The target was YukD, a protein of the WXG100 protein secretion system (Wss) from Eubacteriales.

Target sequence: MNEEKIIMTLHIHKTNQYVDIEVPLNISANELIYSLCKGYHLDIDLNDISQRHLKTENPIALLKGDKLISEFNLRDGTKINYTR

Starting minibinder: MEFLRLGYRIVYVIRVRDRKTGSESLIVVFRHKNEPVVYRAVSPREQREVRRIAERAEKEAENQ

Modelled complex:
Amino acid sequence: MNEEKIIMTLHIHKTNQYVDIEVPLNISANELIYSLCKGYHLDIDLNDISQRHLKTENPIALLKGDKLISEFNLRDGTKINYTR
Amino acid sequence: MEFLRLGYRIVYVIRVRDRKTGSESLIVVFRHKNEPVVYRAVSPREQREVRRIAERAEKEAENQ
């Protein structure tokens, strides 16, 4: 069984960086948030539930909670807008 | 990578590429005793090791 993945763009607005990320569809939004926070050093306070989300466009969605990435109807090229 | 020798198991990997510089890295998530540990593999050697192990695990899953 092939593991499915999606390619998204992380747009870090403070530095105007565009980072392509290849994310497994079978992980949750919480796992993605945790991974980016710890591995790519995003300034997200994981103990603050109001910060534990990622906002996207194409489509517009709010990635949060324990839903799997596959459940948000995303597509290759969906952009995560990190504005902090 | 020392985590693998200590019995940590790769749970998933996120490939990362900075569009401007072309720099690549892997965000690797391991599991040990229900606690996830995140490691970023930046060097080519580390990235190759992670990819090799992840590919082996994927092939083993397909055979089950």

Every structure and every effect on binding described here came from a computational prediction, not a measurement.

The first step combined Arg17Asn and Ile27Thr in the binder, and predicted affinity decreased. On the binder's first strand, Asn17 kept the backbone hydrogen bond to target Asp20 but lost arginine's salt bridge to it. On the second strand, Thr27 still rested against target Ser35 but no longer against Gly39. Either loss could have mattered, and the starting design remained the incumbent, the best design so far.

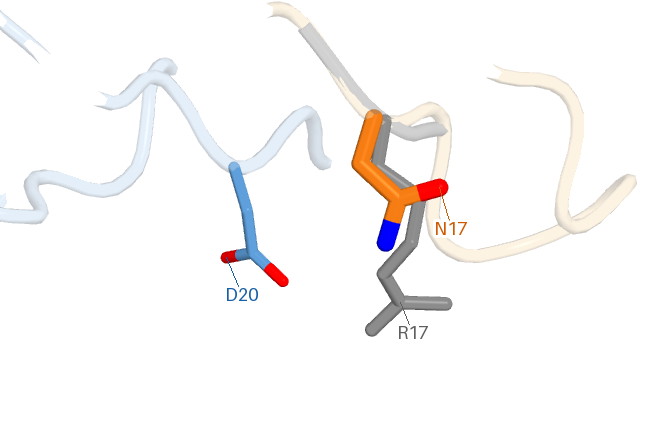
Arg17Asn beside target Asp20, with the old side chain in gray, the new one in orange and the target in blue. Only one of the repeated predictions is pictured each time, with dashes for its possible hydrogen bonds; the discussion ignores those that don't recur across predictions.

Lys20Glu with Ile27Val left predicted binding about where it was, so neither was kept. Binder position 20, in a loop, only grazed target Tyr18 with either charge. Valine preserved isoleucine's packing against target Ser35 and Gly39, suggesting that a slightly smaller hydrophobic side chain could do the same job.

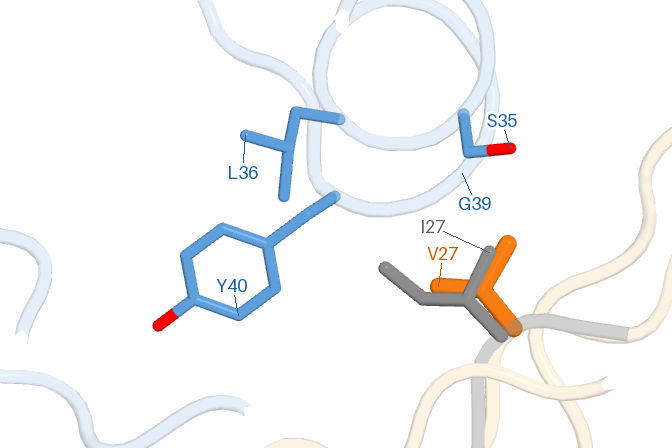
Ile27Val with target Ser35, Leu36, Gly39 and Tyr40.

Next came Ile14Thr, Arg17Gly and Ile27Met, which together were predicted to weaken binding greatly. The variant could not be placed reliably on the target, so its contacts were unknown. Binder Ile14 had lain at the edge of a largely hydrophobic patch including target Ile21, Val23 and Leu32. A polar residue there and a flexible glycine in the same strand were both plausible liabilities.

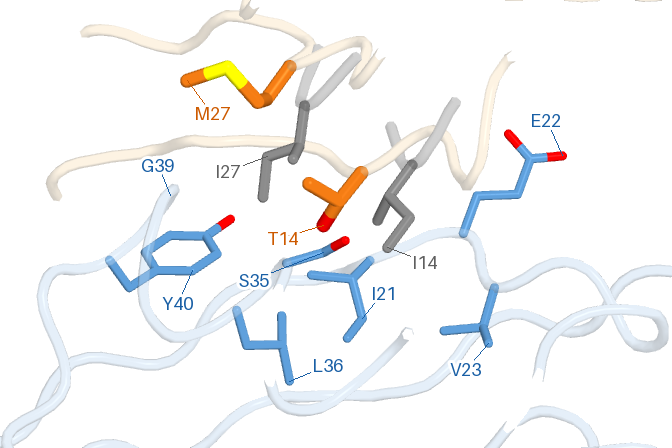
Ile14Thr and Ile27Met among target residues including Ile21, Val23, Ser35 and Tyr40.

A variant carrying Ile14Val, Arg15Phe and Asp18Met scored below the incumbent. Phe15 held the backbone pairing with target Glu22 but gave up the salt bridge, while Met18 traded a hydrogen bond to target Gln17 for packing against Gln17, Val19 and Tyr40. Val14 made only light contact, as isoleucine had. Binder Tyr12 also lost its hydrogen bond to target Ser35, so the added packing may not have repaid the polar losses.

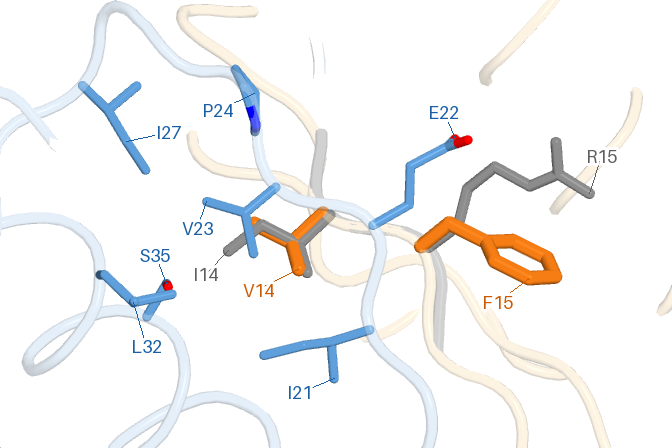
Ile14Val and Arg15Phe near target residues including Ile21, Glu22, Val23 and Pro24.

Pairing Arg19Gln with Glu58Asp made no real difference to predicted affinity. In the binder's loop, Gln19 kept the backbone bond to target Tyr18, lost the hydrogen bond to Thr9 and replaced the salt bridge to Asp20 with a hydrogen bond and packing. Asp58, in the binder's second helix, sat near the like charge of target Glu3. The incumbent stayed.

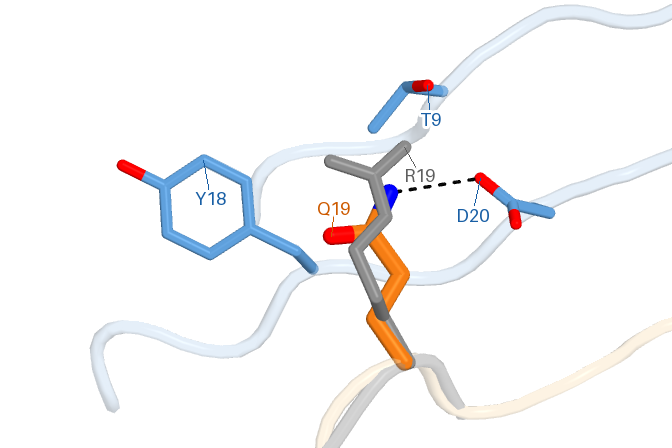
Arg19Gln with target Thr9, Tyr18 and Asp20.

Tyr12Asp and Arg19Ala were predicted to destabilize the complex severely, and no dependable bound structure emerged. The binder's Tyr12, on the first strand, had packed against target Ile27 and Glu31 and hydrogen bonded to Ser35 and the Glu31 backbone. Aspartate would put a negative charge near that glutamate, while alanine would remove the Arg19 side-chain contacts, so both ends of the strand may have loosened.

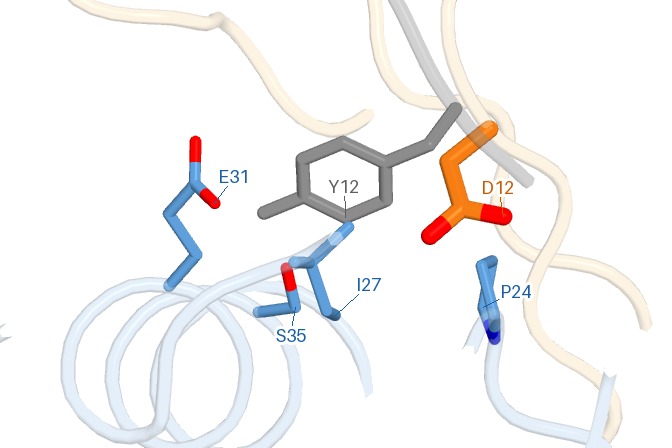
Tyr12Asp laid onto the earlier design's pose, with target Pro24, Ile27, Glu31 and Ser35.

The single edit Pro36Val was predicted to strengthen binding, and this variant became the incumbent. Proline, on the binder's third strand, had packed against target Tyr34. Valine kept that contact and added a hydrogen bond from its backbone to the same tyrosine. Proline lacks a backbone amide hydrogen, so restoring one was a likely contributor, as was valine's natural preference for strands.

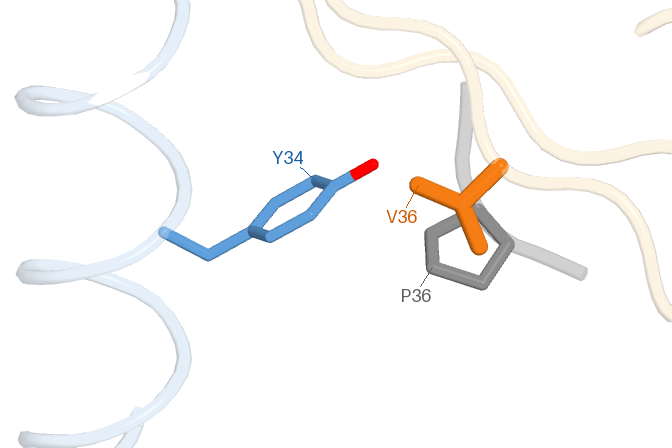
Pro36Val next to target Tyr34.

With Arg17Val, Ile27Ala and Glu58Met added, the design was predicted to bind more weakly. Val17 retained the backbone bond to target Asp20, which was all that Arg17 made in this incumbent. Met58 lay against target Glu3 instead of Met1. The clearest loss was at binder position 27, where alanine gave up the packing on target Ser35 and scarcely reached Tyr40, so it may have been too small.

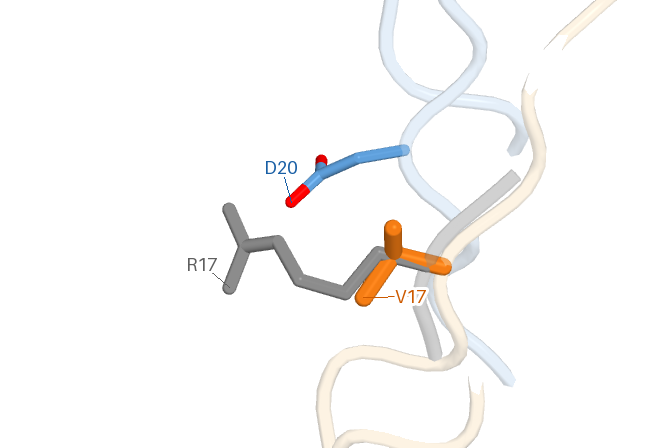
Arg17Val beside target Asp20.

Predicted affinity decreased with Tyr12Gly, Arg17Tyr and Arg40Ile. Glycine left only faint contact with target Pro24 and Ile27 where the ring had been, while Tyr17 maintained the backbone pairing. On the third strand, Ile40 packed against target Gly39, abandoning arginine's hydrogen bond and packing with Tyr40. New contacts elsewhere, including a salt bridge from binder Arg31 to target Glu31, apparently did not compensate.

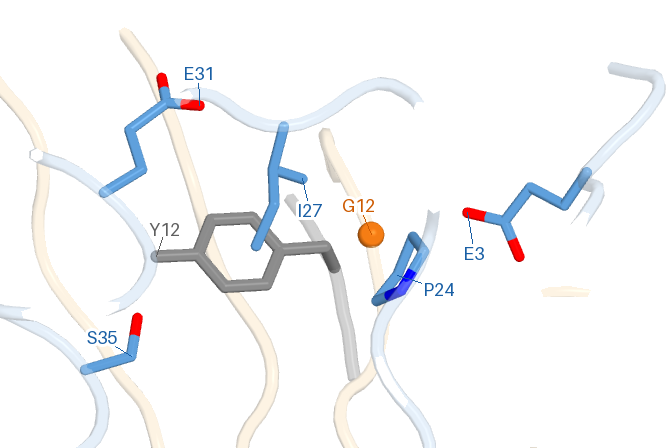
Tyr12Gly with target Glu3, Pro24, Ile27, Glu31 and Ser35.

On its own, Arg15Met scored level with the incumbent and was set aside. Methionine made the same backbone hydrogen bond and packing with target Glu22 as arginine. This suggested that the position contributed through strand pairing more than through positive charge.

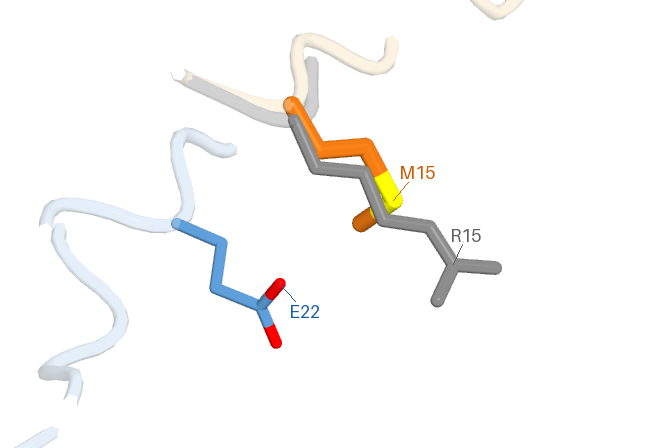
Arg15Met against target Glu22.

Glu58Thr left predicted affinity essentially unchanged and was not carried forward. The binder's glutamate had leaned on Met1 at the very start of the target chain, and threonine hardly reached it. That peripheral contact seemed to be worth little.

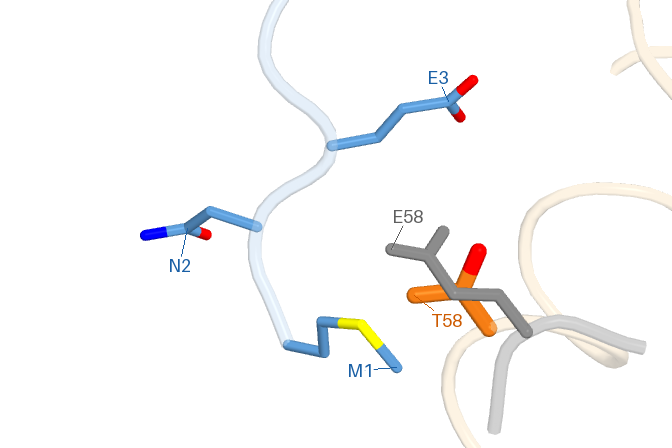
Glu58Thr near target Met1, Asn2 and Glu3.

Tried alone, Ile14Val was predicted to bind about as tightly as the incumbent, which stayed in place. The shorter side chain still skimmed target Ile21 through Pro24 but fell out of reach of Ile27 and Leu32. Binder Val36 also lost its backbone bond to target Tyr34 without evident cost, a caution against crediting that bond alone for the earlier gain.

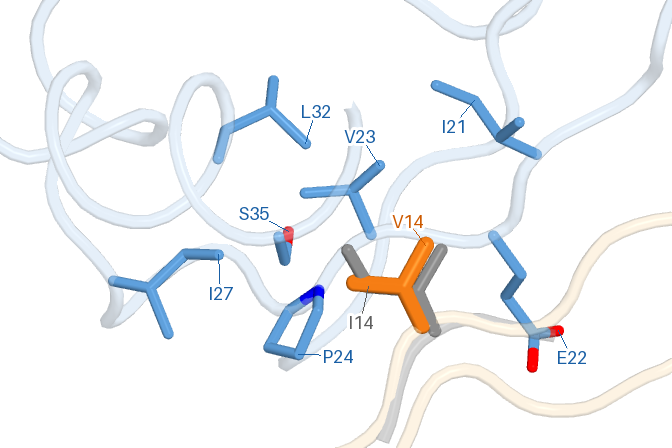
Ile14Val among target residues including Ile21, Val23, Ile27 and Leu32.

Reversing a charge with Arg15Glu was predicted neither to strengthen nor to weaken binding appreciably. Glu15 kept the backbone bond and packing with target Glu22, and although it now faced a like charge there, it gained a salt bridge to target Lys5. The two effects may have cancelled, and arginine was retained.

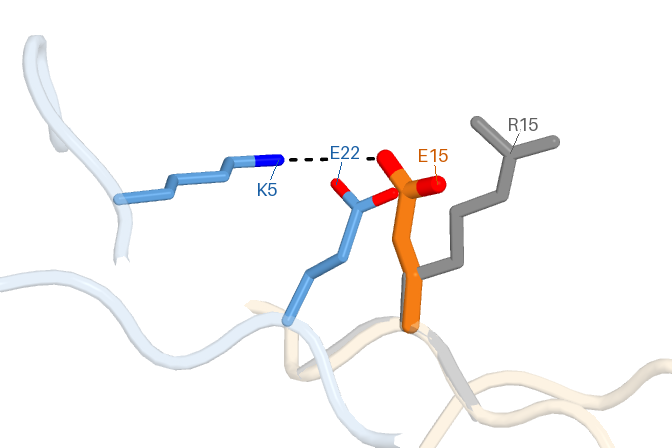
Arg15Glu with target Lys5 and Glu22.

Val13Lys, on the first strand, was predicted to weaken binding. Both side chains only brushed target Glu22 and Pro24, so the contacts did not explain the result. One possibility was that valine supported the binder's own sheet better than lysine did.

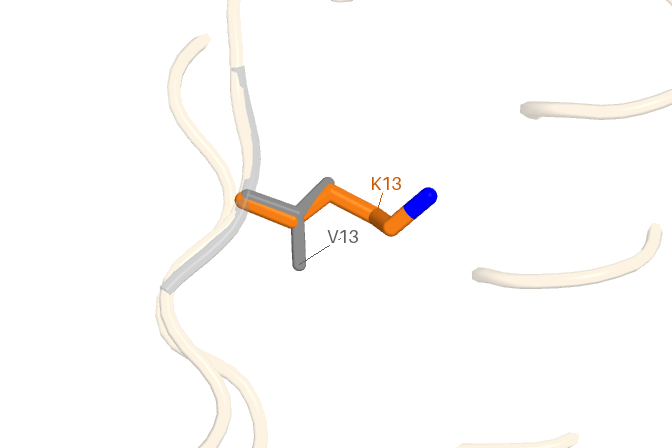
Val13Lys, with no target residue close enough to be drawn.

The step combining Ile14Ser and Arg40Asp scored far below the incumbent, with no trustworthy placement on the target. Serine removed hydrophobic bulk near target Ile21 and Val23, and aspartate replaced the long side chain that had engaged target Tyr40. As with threonine earlier, a polar residue at binder position 14 accompanied a large drop, though neither was tested alone.

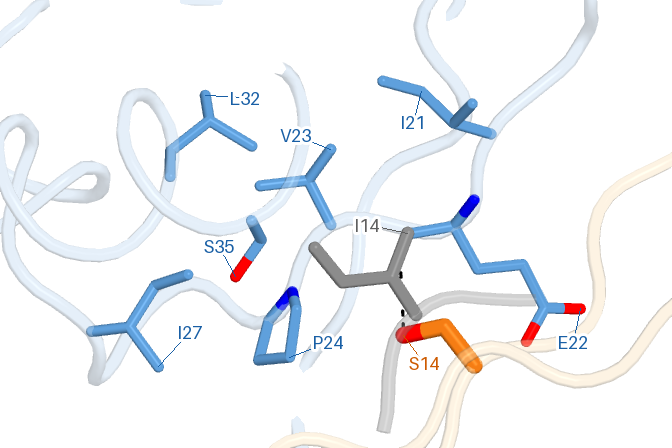
Ile14Ser with target residues including Ile21, Val23, Pro24 and Leu32.

Together, Tyr12Phe, Val16Ala and Glu58Ala increased predicted affinity, and all three entered the incumbent. Phe12 lost the tyrosine's hydrogen bonds but packed against target Ile27, Glu31 and Ser35, suggesting that the ring mattered more than the hydroxyl. Ala16 drew back from target Val19, Ile21 and Tyr40, and Ala58 had no lasting target contact. With contacts mostly lost, the source of the gain was unclear, and no single edit could be credited.

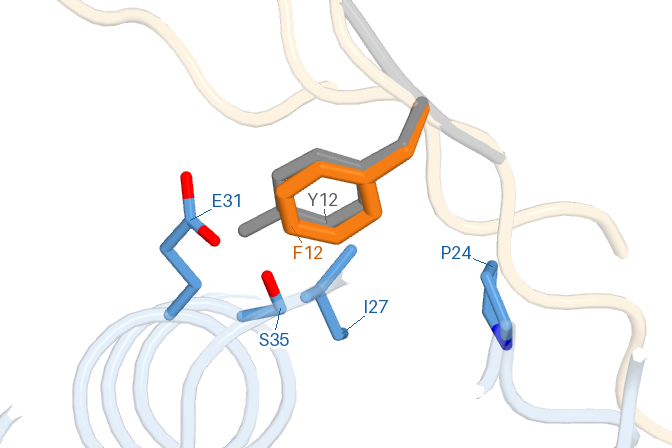
Tyr12Phe with target Pro24, Ile27, Glu31 and Ser35.

Phe12Lys plus Arg19Thr was predicted to destabilize the complex. Lys12 reached target Ile27 but lost the ring's packing on Glu31 and Ser35. Thr19 stayed bonded to the backbone of target Tyr18 but lacked the hydrogen bond to Thr9 and the salt bridge to Asp20. Since glutamine had been tolerated at position 19, the missing ring seemed the likelier cause.

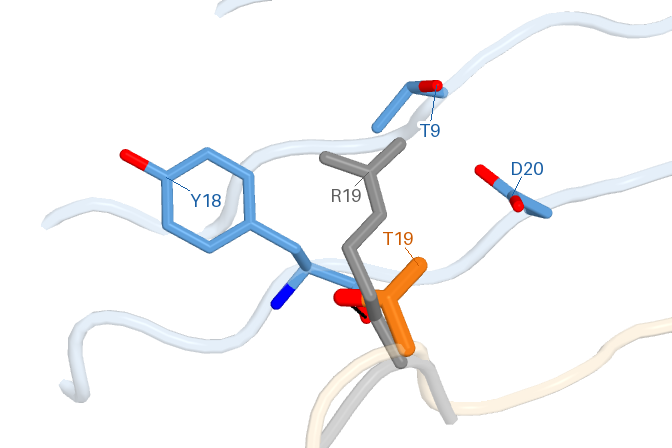
Arg19Thr with target Thr9, Tyr18 and Asp20.

With Ile10Leu and Glu35Arg, the binder was predicted to bind more tightly, and both edits were kept. Neither position, on the first and third strands respectively, held a consistent target contact before or after. Binder Arg40 gained packing against target Gly39, but the contacts offered little other explanation. An indirect effect on the sheet, or a better charge match to this acidic target, was possible.

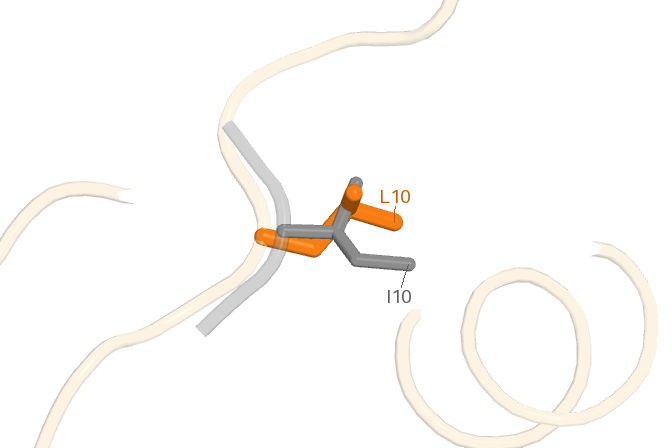
Ile10Leu, with no target residue near enough to appear.

That variant was the best overall and was predicted to bind far more tightly than the starting design. It carried Ile10Leu, Tyr12Phe, Val16Ala, Glu35Arg, Pro36Val and Glu58Ala.

Final sequence: MEFLRLGYRLVFVIRARDRKTGSESLIVVFRHKNRVVVYRAVSPREQREVRRIAERAAKEAENQ

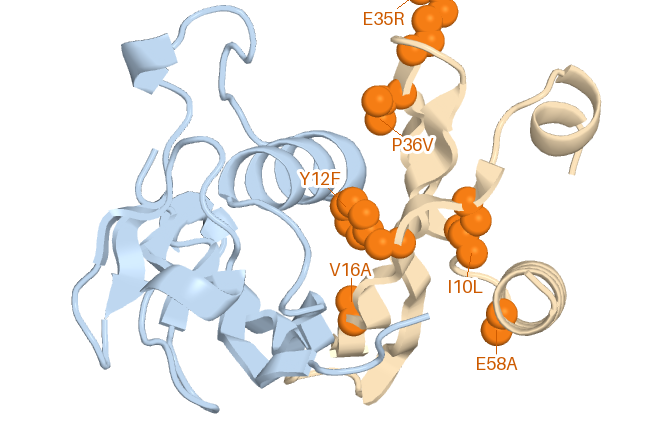
The whole final complex, with the target in pale blue, the binder in pale orange and side chains that differ from the start as orange spheres.

Against YukD, the predictions favored a binder that paired its backbone with the target's strand, using positions 15, 17 and 19 to meet target Glu22, Asp20 and Tyr18. Position 15 accepted arginine, methionine or glutamate, and position 19 did well with a long polar side chain, arginine or glutamine. Arg17 and Asp18, the latter bonded to target Gln17, were the safest choices at their positions, although they were only ever replaced alongside other edits.

Around that pairing, the predictions favored an aromatic ring at binder position 12 against target Ile27, Glu31 and Ser35, and isoleucine or valine at binder positions 14 and 27. Alanine was enough at 16. On the third strand, valine was preferred over proline at 36, joining binder Val38 against target Tyr34, while binder Arg40 covered target Gly39 and Tyr40.

The predictions disfavored lysine at binder position 13, along with combinations that removed the ring at 12, made 14 polar, put alanine or threonine at 27, or replaced Arg40.